The target is a MoaD/ThiS family protein from Chloroflexota.

Target sequence: MQVQVKLGEPLWRAIGRRRVTLTWPDGAEVTVVDVLARLAAEDPAFEAAYSGESLSSPAPYRLFVDSIPVETACLPPGPVLVDGQTLFILLPAIGG

Starting nanobody, numbered sequentially along the chain: QVQLQESGGGLVQAGGSLRLSCAASGRTDSLYAMGWFRKAPGKEREFVAAIYLKLGFIYYADSVKGRFAFSRDNAKNTVYLQMNSLKPEDTAVYYCVADVDPALTNRRPEYYDYWGQGTQVTVSS

Co-folded model of the target and the binder:
Amino acid sequence: MQVQVKLGEPLWRAIGRRRVTLTWPDGAEVTVVDVLARLAAEDPAFEAAYSGESLSSPAPYRLFVDSIPVETACLPPGPVLVDGQTLFILLPAIGG
Amino acid sequence: QVQLQESGGGLVQAGGSLRLSCAASGRTDSLYAMGWFRKAPGKEREFVAAIYLKLGFIYYADSVKGRFAFSRDNAKNTVYLQMNSLKPEDTAVYYCVADVDPALTNRRPEYYDYWGQGTQVTVSS
Repeated sequence: MQVQVKLGEPLWRAIGRRRVTLTWPDGAEVTVVDVLARLAAEDPAFEAAYSGESLSSPAPYRLFVDSIPVETACLPPGPVLVDGQTLFILLPAIGG
Repeated sequence: QVQLQESGGGLVQAGGSLRLSCAASGRTDSLYAMGWFRKAPGKEREFVAAIYLKLGFIYYADSVKGRFAFSRDNAKNTVYLQMNSLKPEDTAVYYCVADVDPALTNRRPEYYDYWGQGTQVTVSS
């Protein structure tokens, strides 16, 4: 079971890559939160940038599974992902 | 090389409360998740609650949601399970669990490498 993650700013700048491919055993039930937790466990820079442990801001990122927004009320655990889907982690547009 | 020590089990009347504790020792810097499973006689091990230690997301089984509250003390590598509104159906041996493999999910017992010895919770009707 494989999931793609596509990172917007500032996340891709923090970890040095725009895309991450993650693989789980066949038959695993993988939710959005499972993906986020794994990224944070594997990359301290992602953890700091996403959780807002940086003093600059809380983590206001929007999440999409393919084209579908992830509702905050569904976290945890968030939607279950299907093999080959993409989780997008994007900062909302800011004026300027 | 992680050791887990549970405490806080006991006998309580239905509607009562208990607080379980689990202290982790050893190579705790590699811990990915900590949580609780329970085993009642004649039943399979059942997921109760878990936390992802890095981002702090907490999962609950539907059967305990709203009644149990999970918390942690990072300085002591200790997690707690506050169990309120206890029912006879909550009677089980409660096991603290820990996982070091981020490639696994936190809801199946075969994905946890480390298990405590268990603490008995008995809820009388």

All structures and effects on binding described here are computed, not measured.

## Mutant 1: L31D, K54R, A103R

With L31D, K54R and A103R together, computed binding goes up from the starting design. In CDR2, R54 keeps the lysine's packing against target A40, A41 and E47 and adds a salt bridge to E47. In CDR3, A103 only grazes the target, whereas the longer R103 rests against target R38, which binder P102 stops contacting. Position 31 in CDR1 has no lasting contact either way. The arginines are the likelier contributors, though this mutant cannot separate their effects. All three substitutions carry forward into the parent, the best design so far.

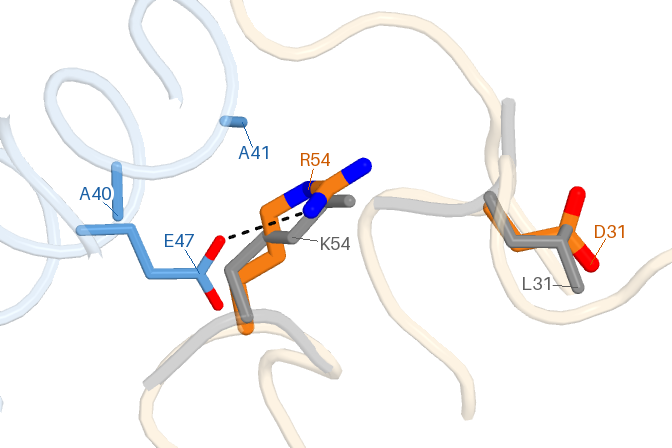
K54R and L31D, with old side chains in gray, new ones in orange and target A40, A41 and E47 in blue. Throughout, dashed lines are the polar contacts of just the one model drawn; the text counts only contacts that most of the models share.

## Mutant 2: R54E, L55S, R107I

Combining R54E, L55S and R107I sends computed binding far below the parent's, and the substitutions are dropped. No reliable complex is predicted, so any explanation rests on the parent's contacts. R54E puts a negative charge beside target E47. L55S removes a hydrophobic side chain from target L36, A40 and Y50. Isoleucine cannot reproduce R107's salt bridge to target D34 or its hydrogen bond to the target E29 backbone. Any of these could contribute.

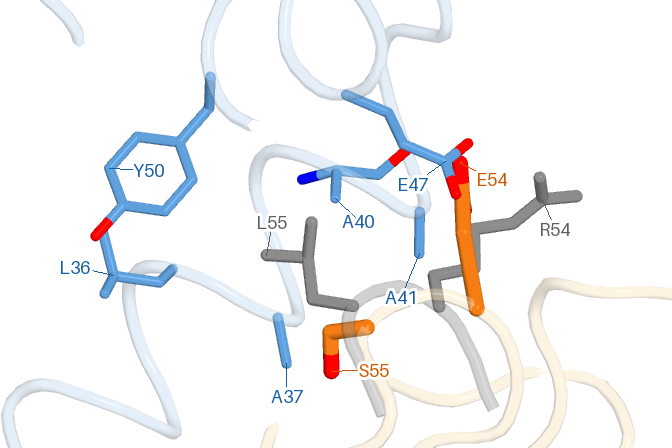
L55S and R54E overlaid on the parent's pose, with target L36, A37, A40, A41, E47 and Y50.

## Mutant 3: T105R

Computed binding goes down sharply with T105R alone, so threonine stays. This CDR3 residue sits against target D34, while the arginine merely brushes target W24. Binder Y59 also loses its hydrogen bonds to target T31 and the D34 backbone. New packing of binder Y59 on target P76 and binder P102 on target R38 does not compensate. Arginine is probably too large for this spot and disturbs the polar contacts nearby.

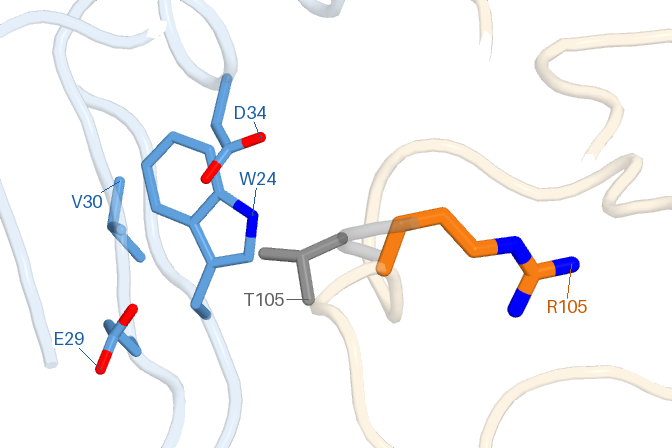
T105R with target W24, E29, V30 and D34.

## Mutant 4: D29S, D31L, R103E

This mutant carries D29S, D31L and R103E, and its computed binding goes down. Neither CDR1 position, 29 or 31, holds a contact before or after. E103 only skims target W24, P25 and R38, giving up the arginine's packing even though its charge might seem to suit R38. Binder L104 comes off target P25, while binder Y59 and P102 pick up target P76 and R38, respectively. A less well seated CDR3 is a plausible cause. The parent is kept.

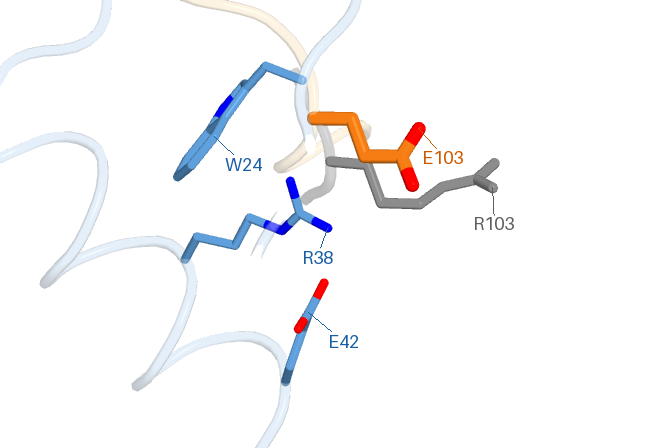
R103E with target W24, R38 and E42.

## Mutant 5: L55A, F57L, L104I

L55A, F57L and L104I bring computed binding down steeply and are discarded. The mutant cannot be placed on the target with confidence. In the parent, L55 and F57 of CDR2 cover a hydrophobic patch made of target V33, L36, A40, Y50 and P76, and L104 lies on target P25. All the replacements are still hydrophobic, which suggests that size or shape matters at one or more of these positions.

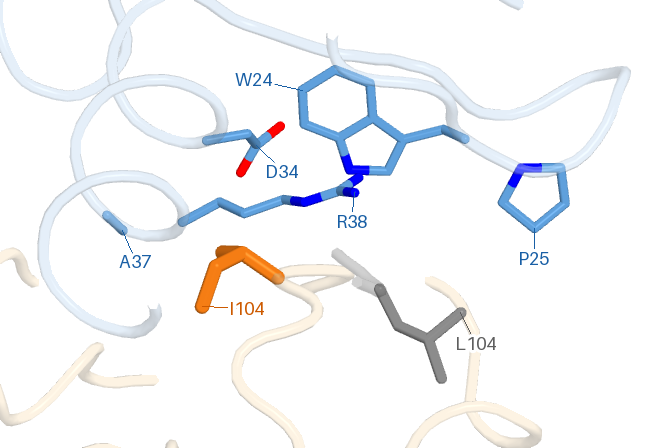
L104I overlaid on the parent's pose, with target W24, P25, D34, A37 and R38.

## Mutant 6: R103A

When R103A restores the starting residue, computed binding goes down. The alanine makes a backbone hydrogen bond with target W24, but the packing against target R38 is gone, as is binder Y59's hydrogen bond to the target D34 backbone. This reversion isolates part of mutant 1: R103 contributes in the parent, probably because its long side chain reaches R38. Arginine is retained.

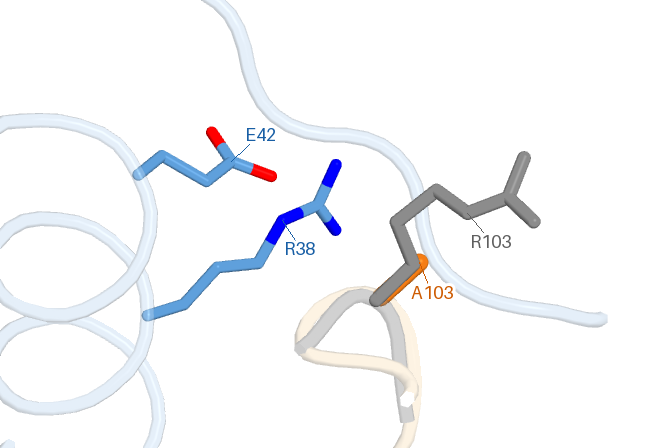
R103A with target R38 and E42.

## Mutant 7: L55Y, T105H, R107Y

The set L55Y, T105H and R107Y takes computed binding a long way down and is not kept. There is no dependable structure to interpret. Judging from the parent, tyrosine may fit poorly where L55 meets target L36, A40 and Y50, and histidine may crowd target D34. R107Y also removes the positive charge that pairs with D34.

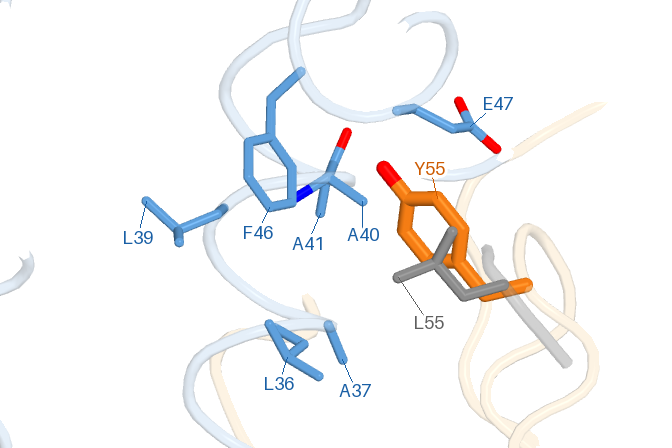
L55Y overlaid on the parent's pose, with target L36, A37, L39, A40, A41, F46 and E47.

## Mutant 8: Y52S

Y52S by itself drives computed binding far down, leaving no trustworthy bound arrangement. In the parent, this CDR2 tyrosine lies across V33, D34 and A37 on a target helix and hydrogen-bonds to D34. Serine keeps a hydroxyl but lacks the ring, so it probably can neither cover the helix nor reach the aspartate. Y52 stays.

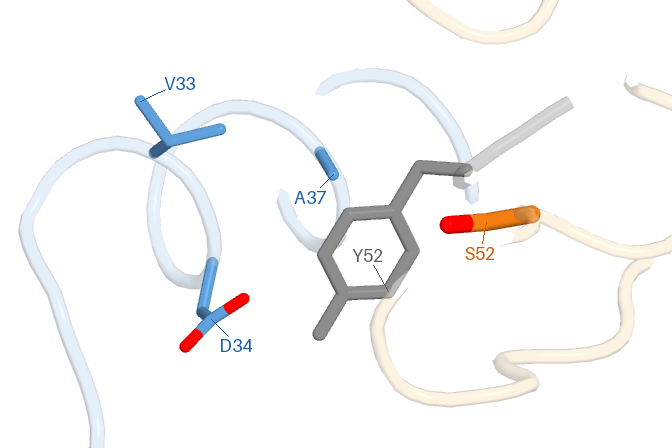
Y52S with target V33, D34 and A37.

## Mutant 9: R108Y

With R108Y, computed binding goes down heavily, and the binder's placement becomes uncertain. The contacts do not explain this, since R108 in CDR3 makes only glancing contact with target G27. It may support the loop's shape or supply useful charge near an acidic part of the target. The parent keeps its arginine.

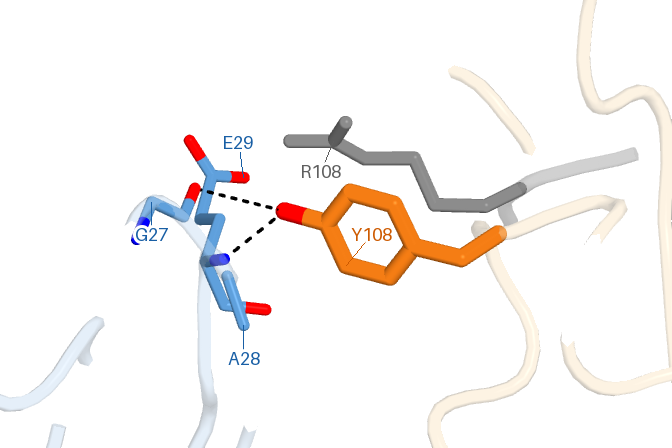
R108Y with target G27, A28 and E29.

## Mutant 10: Y59L

A large drop in computed binding follows Y59L, which is set aside. No convincing complex emerges. In the parent, Y59 of CDR2 hydrogen-bonds to target T31 and D34, including the D34 backbone, and nestles against target V33 and P77. Leucine offers hydrophobic surface but is shorter and has no hydroxyl, so the loss of those polar contacts is a likely cause.

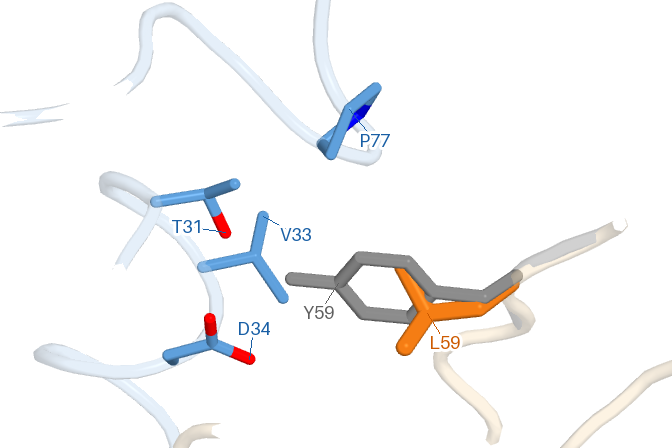
Y59L overlaid on the parent's pose, with target T31, V33, D34 and P77.

## Mutant 11: Y59H, L104P, R107Q

Y59H, L104P and R107Q together push computed binding far down, with no well-defined binding mode, and the parent stands. Histidine is aromatic and polar but may fall short of target T31 and D34. Proline restricts the CDR3 backbone where L104 meets target P25, and neutral glutamine cannot form a salt bridge with D34. Their shares of the loss are unresolved.

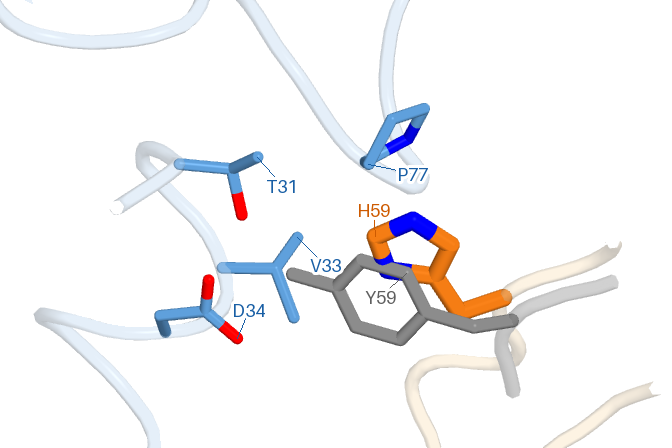
Y59H with target T31, V33, D34 and P77.

## Mutant 12: Y32L, L55E, L104S

For Y32L, L55E and L104S, computed binding goes down by a wide margin, and none is carried forward. The predicted complex is too uncertain to give new contacts. In the parent, Y32 of CDR1 leans on target A37, R38 and A41 and hydrogen-bonds to the R38 backbone, which a leucine side chain cannot do. L55E brings a charge to the hydrophobic patch around target L36, and L104S removes nonpolar surface from target P25.

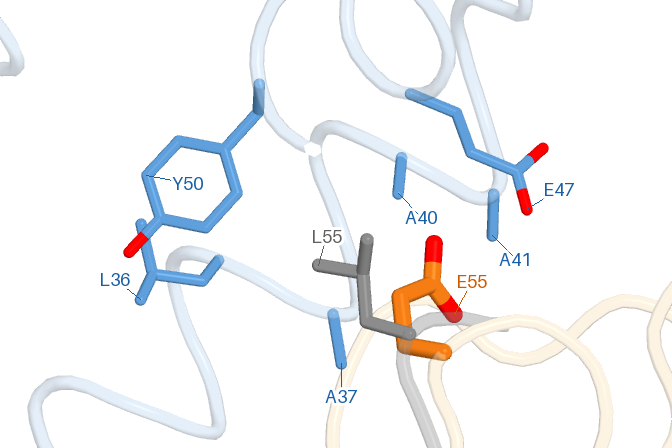
L55E overlaid on the parent's pose, with target L36, A37, A40, A41, E47 and Y50.

## Mutant 13: R103Q

Computed binding goes down with R103Q, so the parent is unchanged. The binder adopts a different pose, in which Q103 has left target R38 and lightly touches target A37 and the target's own L55. Glutamine is fairly long but neutral. Alongside the alanine and glutamate mutants, this suggests that position 103 benefits from greater reach, positive charge or both.

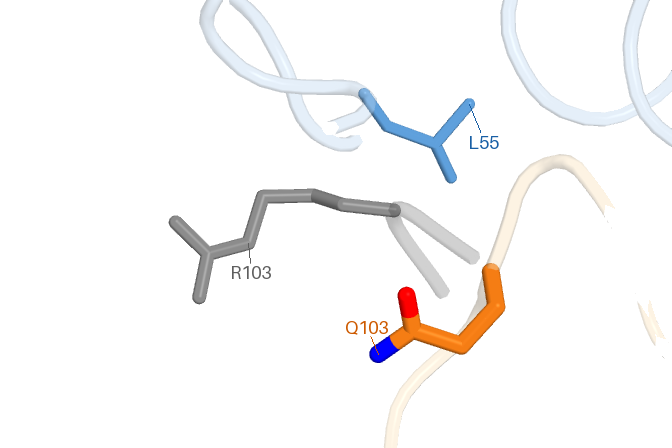
R103Q with target L55, the parent binder overlaid on the mutant's pose.

## Mutant 14: Y32N

Computed binding goes up with Y32N, and this mutant becomes the parent. The tyrosine's packing on target A37, R38 and A41 and its hydrogen bond to the R38 backbone disappear, leaving asparagine in faint contact with A37 and A41. The contacts do not account for the gain. A small polar residue may suit CDR1 better, and a side chain that looks well engaged can evidently be dispensable.

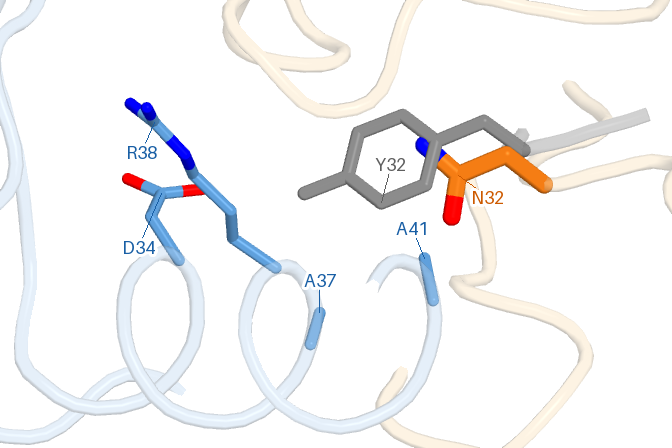
Y32N with target D34, A37, R38 and A41.

## Mutant 15: R54H, D99L, R103K

Adding R54H, D99L and R103K moves computed binding up, and all three join the parent. H54 still lies against target A40, A41 and E47, with a hydrogen bond to E47 replacing the salt bridge, so that ion pair appears optional. K103 preserves both the positive charge and the packing on target R38. Position 99 in CDR3 has no persistent target contact in either form, while binder P102 now rests on target E42 and leaves A41. A small adjustment of CDR3 may help, but no single substitution can be credited.

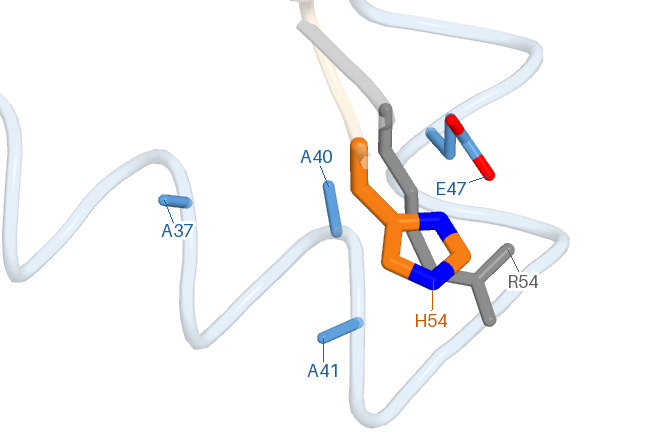
R54H with target A37, A40, A41 and E47.

## Mutant 16: N32M, Y52M, H54W

With N32M, Y52M and H54W, computed binding goes far down from the new parent, which is retained. No credible pose is found. N32 hardly touches target A41, so it has little contact to lose. Y52M removes the ring and hydroxyl that engage target V33, D34 and A37, making it a likely contributor in light of Y52S. Tryptophan may also be too bulky beside target A40, A41 and E47.

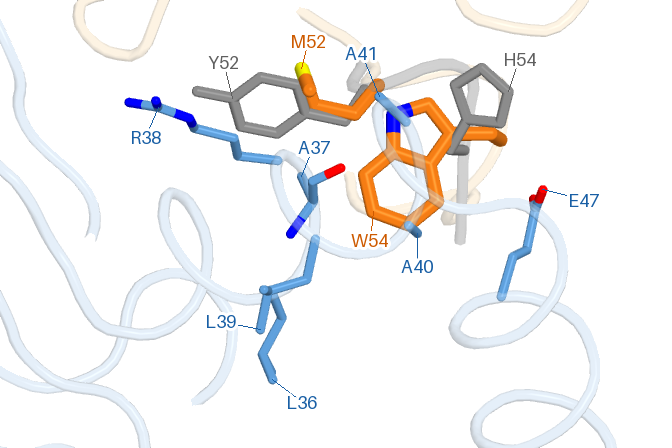
H54W and Y52M overlaid on the parent's pose, with target L36, A37, R38, L39, A40, A41 and E47.

## The resulting design

Mutant 15 is the best overall, with computed binding far above that of the start. It differs from the starting nanobody by L31D, Y32N, K54H, D99L and A103K.

Final sequence: QVQLQESGGGLVQAGGSLRLSCAASGRTDSDNAMGWFRKAPGKEREFVAAIYLHLGFIYYADSVKGRFAFSRDNAKNTVYLQMNSLKPEDTAVYYCVALVDPKLTNRRPEYYDYWGQGTQVTVSS

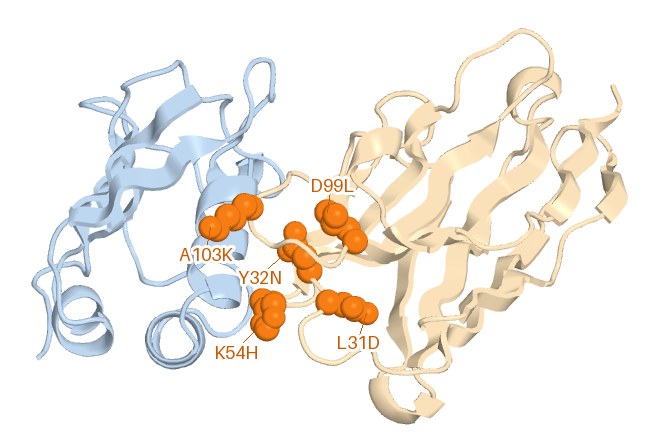
The whole final complex, with the target in pale blue, the binder in pale orange and side chains that differ from the start as orange spheres.

## What the target wants from a binder

The predictions favor a binder that surrounds target D34 with polar partners and covers the helical surface beside it. Tyrosines at binder positions 52 and 59 supply both packing and hydrogen bonds, compact T105 fits against D34, and R107 pairs with its charge. Single substitutions support keeping Y52, Y59 and T105, as well as R108 despite its minimal contact. Hydrophobic L55 and F57 cover the patch around target L36, and L104 covers target P25. The case for these three and for R107 is less direct, because they change only in combinations.

Around this core, the predictions favor a long, positive lysine or arginine at binder position 103, and a residue such as histidine or arginine at 54 that lies on target A40 and A41 while making a polar contact with E47. Asparagine is preferred to tyrosine at binder position 32. The clearest things to avoid are shortening the tyrosines at 52 and 59, putting a bulky residue at 105 and swapping R108 for tyrosine. On the weaker evidence of combined substitutions, the predictions also disfavor acidic residues at 54, 55 or 103, shrinking the hydrophobic side chains of CDR2, and removing the charge at 107.